Client: Which surface of this Mucilaginibacter alpha/beta hydrolase does the antibody Fv cover?

Target: MGINPAKIGIIGFSAGGHLASTAETHYKDALIPNKDNISLRPDFAILMYPVITFGDKTHQGSKDNLIGTTPTQAMVDLYSNEKQVTENTPPTLIIMAQDDGTVPIENAVLFYSALVKNKVKTEMHLYQKGGHGFGIDNRQSPDKWFDWCKHWLATNGF

Starting Fv: VH: QVQLVQSGAEVKKPGSSVKVSCKASGGSFINHIVSWVRQAPGQGLEWMGWIFPFLDYTNYAQKFQGRVIITADESSNTAYMELNSLKSEDTAVYYCAKMDNNGVVRIRRGPIGTMDIWGQGTMVTVSS VL: DIVLTQTPLSLPVSLGDQASISCRSSQSLLNIYGNTYLHWYLQKPGQSPKLLIYKVSNRYSGVPDRFSGSGSGTDFTLKISRVEAEDLGVYFCSQTSHYPTVTFGAGTKLELK

Here is the predicted structure of the unmutated complex.
């Protein structure tokens, strides 16, 4: 098993991808003090058709639910997680379909680009077709993202 | 909405094993934590363990460690709980439940979620 | 090991009464992310448990507003403002704050006087 028992993972799906990517980028923004030196940072993340940005290509329902319908621009930027990537953001795998009718593909593309710019270990797989929420098996492709996920985890020691 | 349908009631002898199935319909639960809970007659709820099928990642309650095996089959959208070396004290209704944590699953640390969808239960009777 | 202690174990009521059930944890259920994973389930006779309240105070879909949850840290309360016949059964508190465990209280039977 190549995975370190101390390695903390987070897997986020759809709107849960925004929560997961917030955990990757905002782990230093204490909601409560870290009284036992326990890191809030996940060691790796897997993002499935994720909501990421609260900008032009947002999933409006997720944005409204988290920061309301009249947020300041500062709030929008803070929770547009592509804008909050640093070199300390944990390794991230991203899976999405280009024809996602619920979450625009720019969510994955913007986050991946920010990860690469900051030299964070990352891999992204974009299907031409699959729609939103295809889960473990995209039946519109012979490629099984689950196998890539297992290989990526093994390659990086997770 | 996801529904969980469990296998039928079983009568077993002490020392044998039982394997209860839990099949999801109306959606996949392979991407969620699936938990197993039992209830002896007239008693409360007792957690046995759970699986996150995506990584084949299991955690068992210490009481059942070494006797319980929880598995999942992606192709059939079905989880299984096998309990070995049965005793009369294992007579109970066995439930599966899907965990929900707002679209997130965490590994090794963090919140697990809540049991939002439960199977109908499977009565297992252990008697000589 | 986390222990959840429910009181009372049996709660006789008349229909229309207010009912209050206590759950106390042996350790704080506030996690490092600022959330408290203390939940309430109702098991009616002959049925599977059903989720009522999650994360202290959030009603699950379809749960009437006569149910409310409150508390923090180690002390939690479920209240029913006006008991109806469909509310009779056994109430369990449960915690999922302490990875990887799931813990249940012993249950409180809500029954007619």
């Amino acid at each position: 098993m190549g995975i370190n028992p101390a390695k903390i993972g987070i897997i986020g799906f759809s709107a849960g991808g925004h929560l997961a990517s917030t955990a990757e980028t905002h782990y230093k923004d204490a909601l409560i003090p870290n009284k036992d030196n326990i890191s809030l940072r996940p060691d790796f993340a897997i993002l499935m058709y994720p909501v990421i940005t609260f900008g032009d290509k947002t999933h409006q329902g997720s944005k409204d639910n988290l920061i309301g319908t009249t947020p300041t621009q500062a709030m929008v930027d803070l929770y547009s997680n592509e804008k909050q990537v640093t070199e300390n953001t944990p390794p991230t795998l991203i899976i999405m379909a280009q024809d996602d009718g619920t979450v625009p593909i720019e969510n994955a593309v913007l986050f991946y680009s920010a990860l690469v710019k900051n030299k964070v270990k990352t891999e992204m797989h974009l299907y031409q077709k699959g729609g939103h929420g295809f889960g473990i098996d995209n039946r519109q492709s012979p490629d099984k993202w689950f196998d890539w996920c297992k290989h990526w985890l093994a390659t990086n020691g997770f | 909405q996801v529904q969980l349908v469990q296998s039928g009631a079983e009568v077993k002898k002490p020392g044998s094993s039982v394997k209860v199935s839990c099949k999801a319909s109306g959606g996949s639960f392979i991407n969620h934590i699936v938990s197993w809970v039992r209830q002896a007659p007239g008693q409360g709820l007792e957690w046995m363990g759970w699986i996150f099928p995506f990584l084949d990642y299991t955690n068992y309650a210490q009481k059942f460690q070494g006797r319980v095996i929880i598995t999942a089959d992606e192709s059939s959208n079905t989880a299984y709980m096998e309990l070995n070396s049965l005793k009369s004290e294992d007579t109970a209704v066995y439930y599966c439940a899907k965990m929900d944590n707002n679209g997130v699953v965490r590994i090794r640390r963090g919140p697990i979620g809540t049991m939002d969808i439960w199977g109908q239960g499977t009565m297992v009777t252990v008697s000589s | 090991d986390i222990v959840l202690t429910q009181t009372p174990l049996s709660l006789p009521v008349s229909l229309g009464d207010q009912a209050s059930i206590s759950c106390r944890s042996s350790q704080s259920l506030l996690n490092i992310y600022g959330n408290t994973y203390l939940h309430w389930y109702l098991q009616k006779p002959g049925q599977s448990p059903k989720l009522l309240i999650y994360k202290v105070s959030n009603r699950y879909s379809g749960v009437p507003d006569r149910f409310s949850g409150s508390g923090s840290g180690t002390d939690f309360t479920l209240k029913i403002s006006r008991v109806e016949a469909e509310d009779l059964g056994v109430y369990f508190c449960s915690q999922t704050s302490h990875y990887p465990t799931v813990t249940f209280g012993a249950g409180t039977k809500l029954e007619l006087k």

Consultant: A largely hydrophobic patch around the target's strand from Ile8 to Phe13. CDR-H3 of the heavy chain (HC) pairs with that strand through backbone hydrogen bonds, CDR-H2 reaches the target's Trp145 and Phe146, and the light chain (LC) meets its Leu40. Numbering is sequential along each chain. All structures here are computed, so every binding effect is a prediction.

Client: What do HC G103A and I107S do?

Consultant: They are predicted to diminish binding sharply. Both original CDR-H3 residues hydrogen-bond to the target's strand, and HC Ile107 also covers its Gly9 and Ile11. The variant has no reliable placement, perhaps because alanine restricts the backbone or serine removes hydrophobic contact.

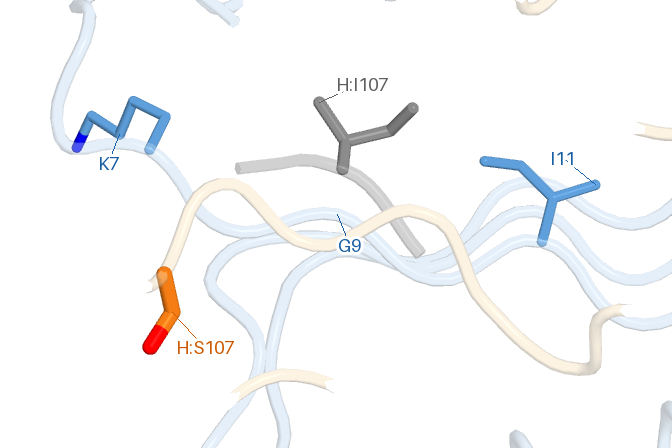
HC I107S overlaid on the earlier pose near target Lys7, Gly9 and Ile11, with the old side chain gray, the new orange and the target blue. The close-ups each come from a single predicted structure, whose polar contacts are dashed; some don't hold up in repeat predictions, and the text doesn't count them.

Client: And HC I30F with V104W?

Consultant: This variant scores far below the running best and cannot be placed confidently. HC Ile30 in CDR-H1 originally touches target Ile136, while HC Val104 nestles among target Ile10, Gly16 and Leu19. Either larger ring may not fit.

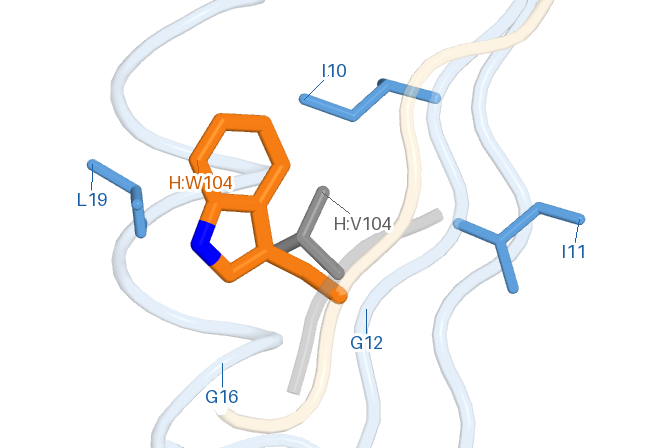
HC V104W near target Ile10, Gly16 and Leu19.

Client: What about HC N31K and F54G?

Consultant: The variant is much less likely to bind, by the model. The pose shifts, and HC Lys31 loses asparagine's contact with target Phe13. HC Phe54 in CDR-H2 lies against target Ile46, Trp145 and Phe146, whereas glycine only grazes target Ile136. Losing that hydrophobic bulk probably contributes.

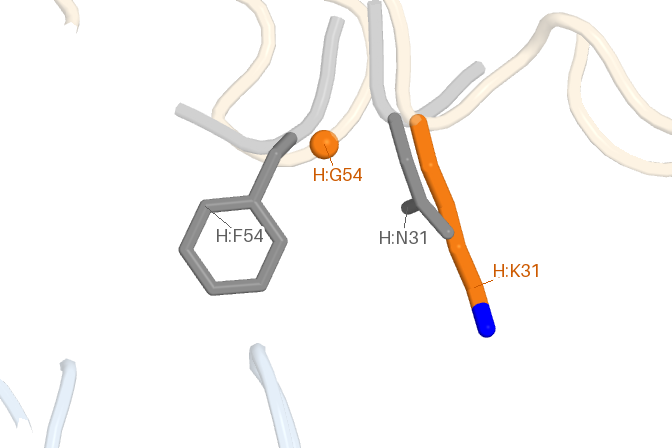
HC F54G and N31K, with the old binder overlaid on the new pose.

Client: How do HC V105T and LC I32L fare?

Consultant: They score far below the running best. HC Val105 normally pairs with target Ile11 through its backbone, and LC Ile32 in CDR-L1 touches target Leu40. No dependable pose emerges, and the contacts don't explain why such modest swaps cost so much.

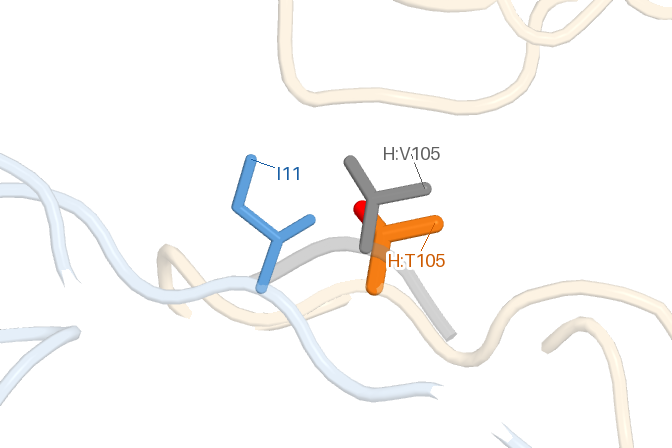
HC V105T beside target Ile11.

Client: And HC G103H with R108T?

Consultant: Binding is far less likely, by the model, and the placement is uncertain. HC Gly103 bonds to the backbone of target Phe13, and HC Arg108 to that of target Pro5. Histidine may crowd the strand, or threonine may fall short.

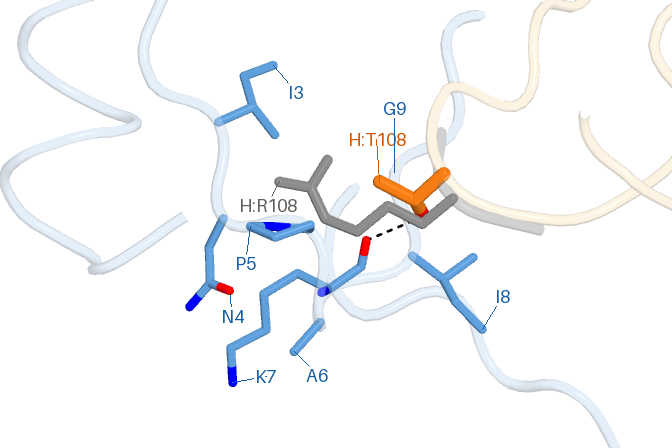
HC R108T near target Pro5, Ala6 and Lys7.

Client: What follows from LC I32A and G34L?

Consultant: They are predicted to diminish binding greatly, leaving no trustworthy pose. Alanine trims the side chain that meets target Leu40, while leucine adds bulk where LC Gly34 skims target Ile32. Either could unsettle CDR-L1.

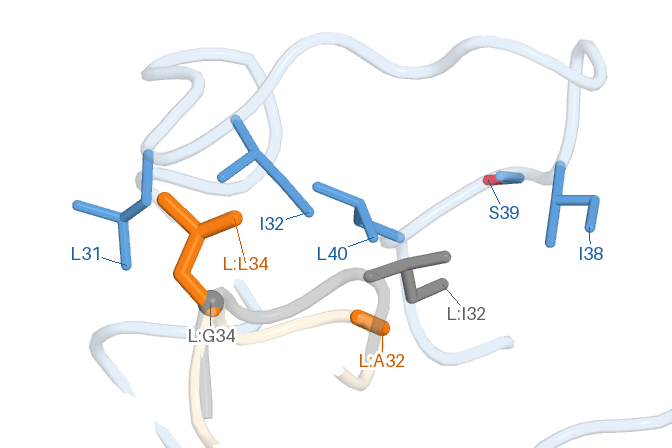
LC I32A and G34L overlaid on the earlier pose near target Ile32, Ile38 and Leu40.

Client: What about HC N102D and R106Y?

Consultant: They are predicted to boost binding, and both enter the running best. HC Asp102 rests against target Leu19, which asparagine only brushes. HC Tyr106 keeps arginine's contact with target Ile10, and an uncharged ring may suit that hydrophobic neighbor better. The two effects cannot be separated.

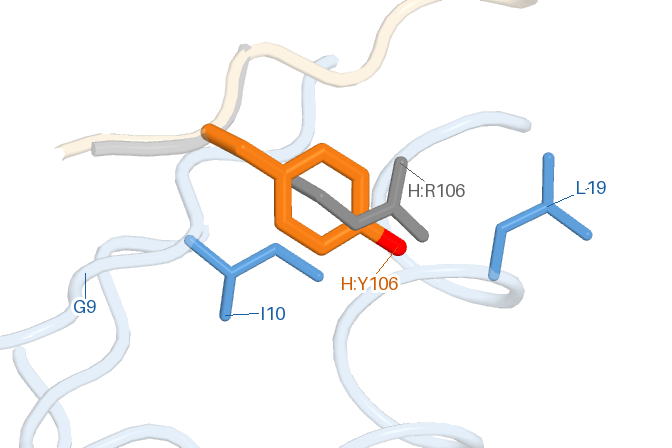
HC R106Y near target Gly9, Ile10 and Leu19.

Client: And HC Y57D with D102S?

Consultant: That scores below the running best. HC Ser102 gives up target Leu19 and only grazes target Gly16. Neither residue at HC position 57, in CDR-H2, holds a stable contact, though the added charge could matter indirectly.

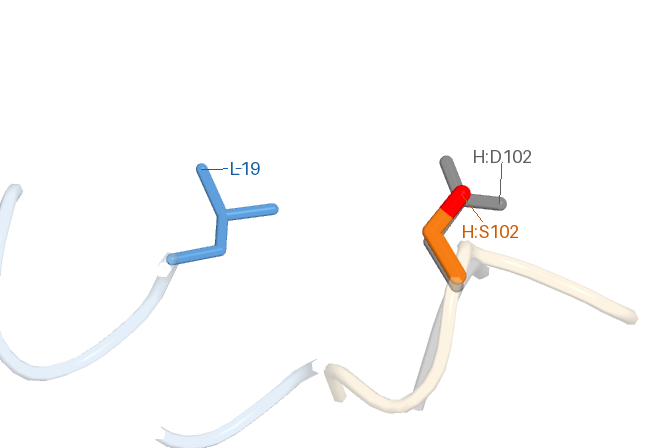
HC D102S beside target Leu19.

Client: What do HC F52Q and R109Y change?

Consultant: The variant scores about level with the running best and isn't kept. HC Gln52 loses phenylalanine's contacts with target Ile11 and Phe13, while HC Tyr109 retains target Ile8 and adds Asn37 and Leu40. As the pose shifts, HC framework Glu74 gains a salt bridge to target Lys150, and LC Ile32 leaves target Leu40. Gains and losses may cancel.

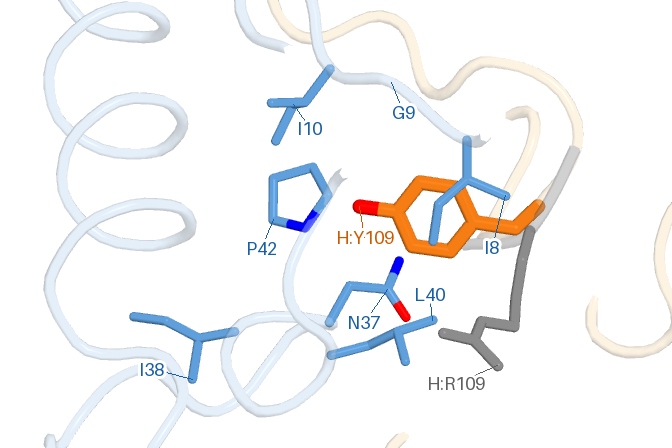
HC R109Y near target Ile8, Asn37 and Leu40.

Client: How about HC G103Q and R108I?

Consultant: The model makes this variant much less likely to bind, with no credible pose. Isoleucine's side chain cannot replace arginine's hydrogen bond to target Pro5, and glutamine may disturb the backbone pairing with target Phe13.

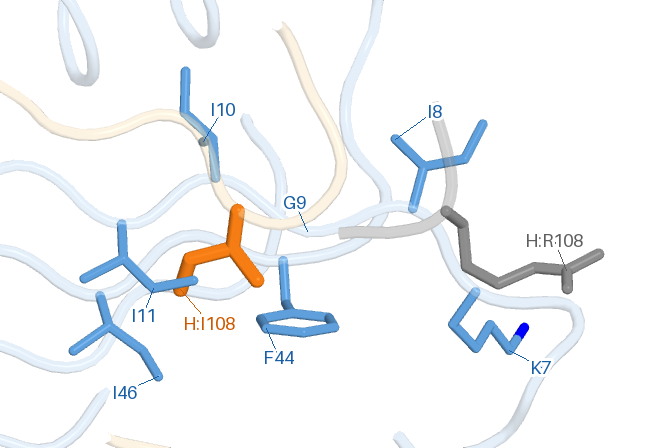
HC R108I overlaid on the earlier pose near target Lys7, Ile8 and Phe44.

Client: And HC Y57W with I107F?

Consultant: These are predicted to diminish binding. HC Phe107 keeps isoleucine's strand contacts and adds target Ile3, Ile10 and Phe44, while HC Trp57, like tyrosine, finds no steady partner. But the pose shifts, HC Glu74 leaves target Ile136, and HC Arg108 loses its bond to target Pro5. Extra bulk may cost more elsewhere than it gains locally.

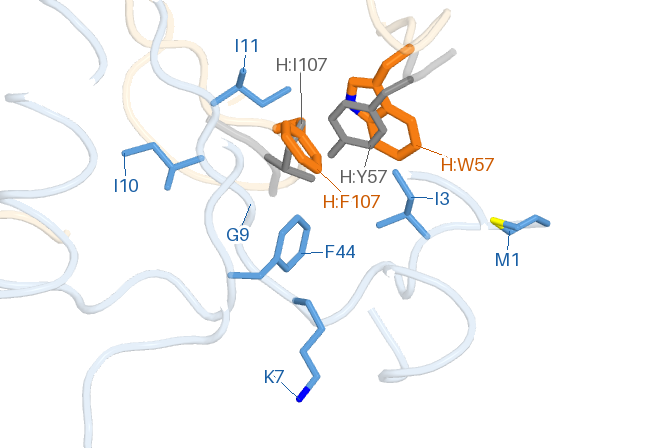
HC I107F and Y57W near target Ile3, Ile11 and Phe44.

Client: What happens with HC Y106V and LC G34W?

Consultant: The pair scores below the running best. HC Val106 still touches target Ile10, and LC Trp34 turns a glancing contact into packing against target Leu31 and Ile32. Those contacts don't explain the decline.

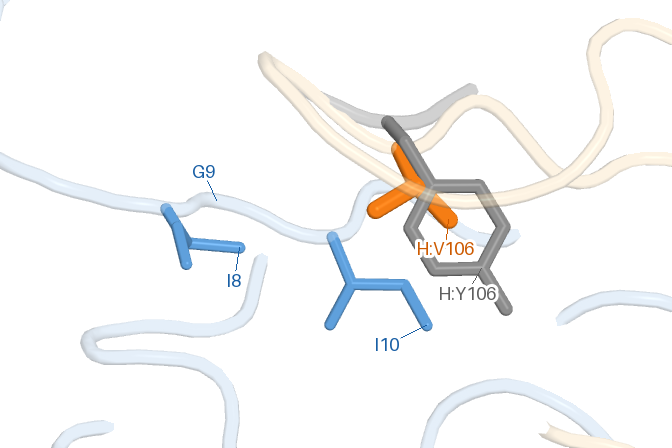
HC Y106V near target Ile8, Gly9 and Ile10.

Client: And HC D102E with LC Y33F?

Consultant: Predicted binding is essentially unchanged, so neither is carried forward. LC Phe33 meets target Leu40 as tyrosine does, suggesting the hydroxyl is dispensable. HC Glu102 only skims target Gly16 and Leu19, while CDR-H3 gains target Ile3 and Ala6 elsewhere. Aspartate's closer contact therefore seems not to be essential.

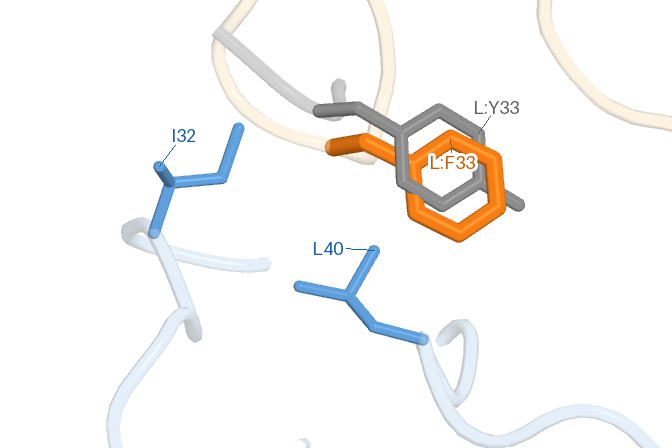
LC Y33F near target Ile32 and Leu40.

Client: How do HC F54M and Y57H fare?

Consultant: This variant is more likely to bind, by the model, and becomes the running best. HC Met54 keeps target Ile11, Ile46, Trp145 and Cys149, trading Phe146 for Phe13. HC His57 reaches target Ile3, where tyrosine has no stable contact. HC Ile30 also gains target Trp145 and Phe146, and HC Leu55 gains target Leu153. Flexible methionine may let its neighbors settle closer, though either swap could be responsible.

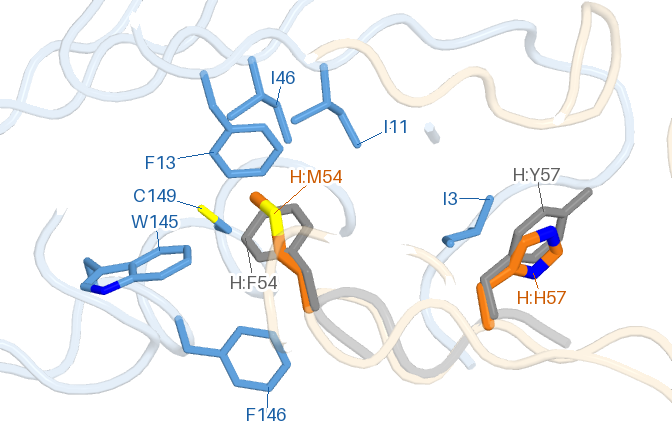
HC F54M and Y57H near target Ile3, Phe13, Ile46 and Trp145.

Client: What about HC R108N and LC H98F?

Consultant: They score above the running best, and both are kept. HC Arg108 bonds to the backbone of target Pro5 and Lys7; asparagine bonds to that of Asn4 and Lys7 while still touching Pro5. A compact amide may suit this loop. Neither residue at LC position 98, in CDR-L3, steadily touches the target, but an indirect contribution is possible.

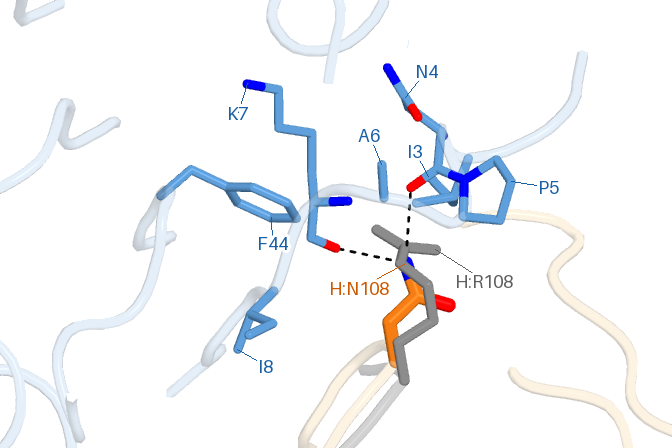
HC R108N near target Asn4, Pro5 and Lys7.

Client: And HC H57Y with LC I32P?

Consultant: Together they are predicted to diminish binding. Restoring tyrosine forfeits target Ile3, while LC Pro32 keeps target Ile38 but loses Leu40. HC Arg109 also loses its bond to the backbone of target Ser39. Any of these losses could matter.

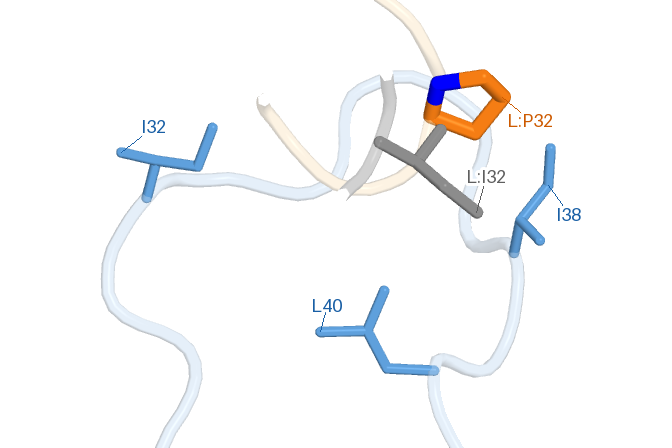
LC I32P near target Ile32, Ile38 and Leu40.

Client: Which design is best overall?

Consultant: The one carrying HC F54M, Y57H, N102D, R106Y and R108N with LC H98F. It scores far above the start, and its predicted interface is confident.

Final Fv: VH: QVQLVQSGAEVKKPGSSVKVSCKASGGSFINHIVSWVRQAPGQGLEWMGWIFPMLDHTNYAQKFQGRVIITADESSNTAYMELNSLKSEDTAVYYCAKMDNDGVVYINRGPIGTMDIWGQGTMVTVSS VL: DIVLTQTPLSLPVSLGDQASISCRSSQSLLNIYGNTYLHWYLQKPGQSPKLLIYKVSNRYSGVPDRFSGSGSGTDFTLKISRVEAEDLGVYFCSQTSFYPTVTFGAGTKLELK

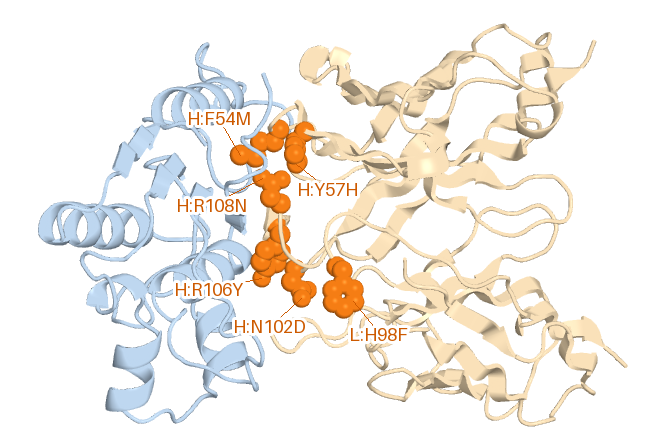
The whole final complex, with the target pale blue, the binder pale orange and side chains that differ from the start as orange spheres.

Client: What does this target want from a binder?

Consultant: The predictions favor backbone pairing surrounded by hydrophobic packing. HC Gly103, Val105 and Ile107 bond to target Phe13, Ile11 and Gly9. Beside them, compact HC Val104 and aromatic Tyr106 cover target Ile10, either aspartate or glutamate serves at HC 102, and a small hydrogen-bonding amide suits HC 108.

They also favor a sizable, flexible hydrophobic side chain at HC 54, histidine at HC 57 against target Ile3, and isoleucine and an aromatic ring at LC 32 and 33 over target Leu40.

They argue against replacing HC Gly103, putting large rings at HC 104 or 107, making HC 105 or 107 polar, stripping the side chain from HC 54, or changing LC Ile32. Because the swaps come in pairs, each preference for a single position remains an inference.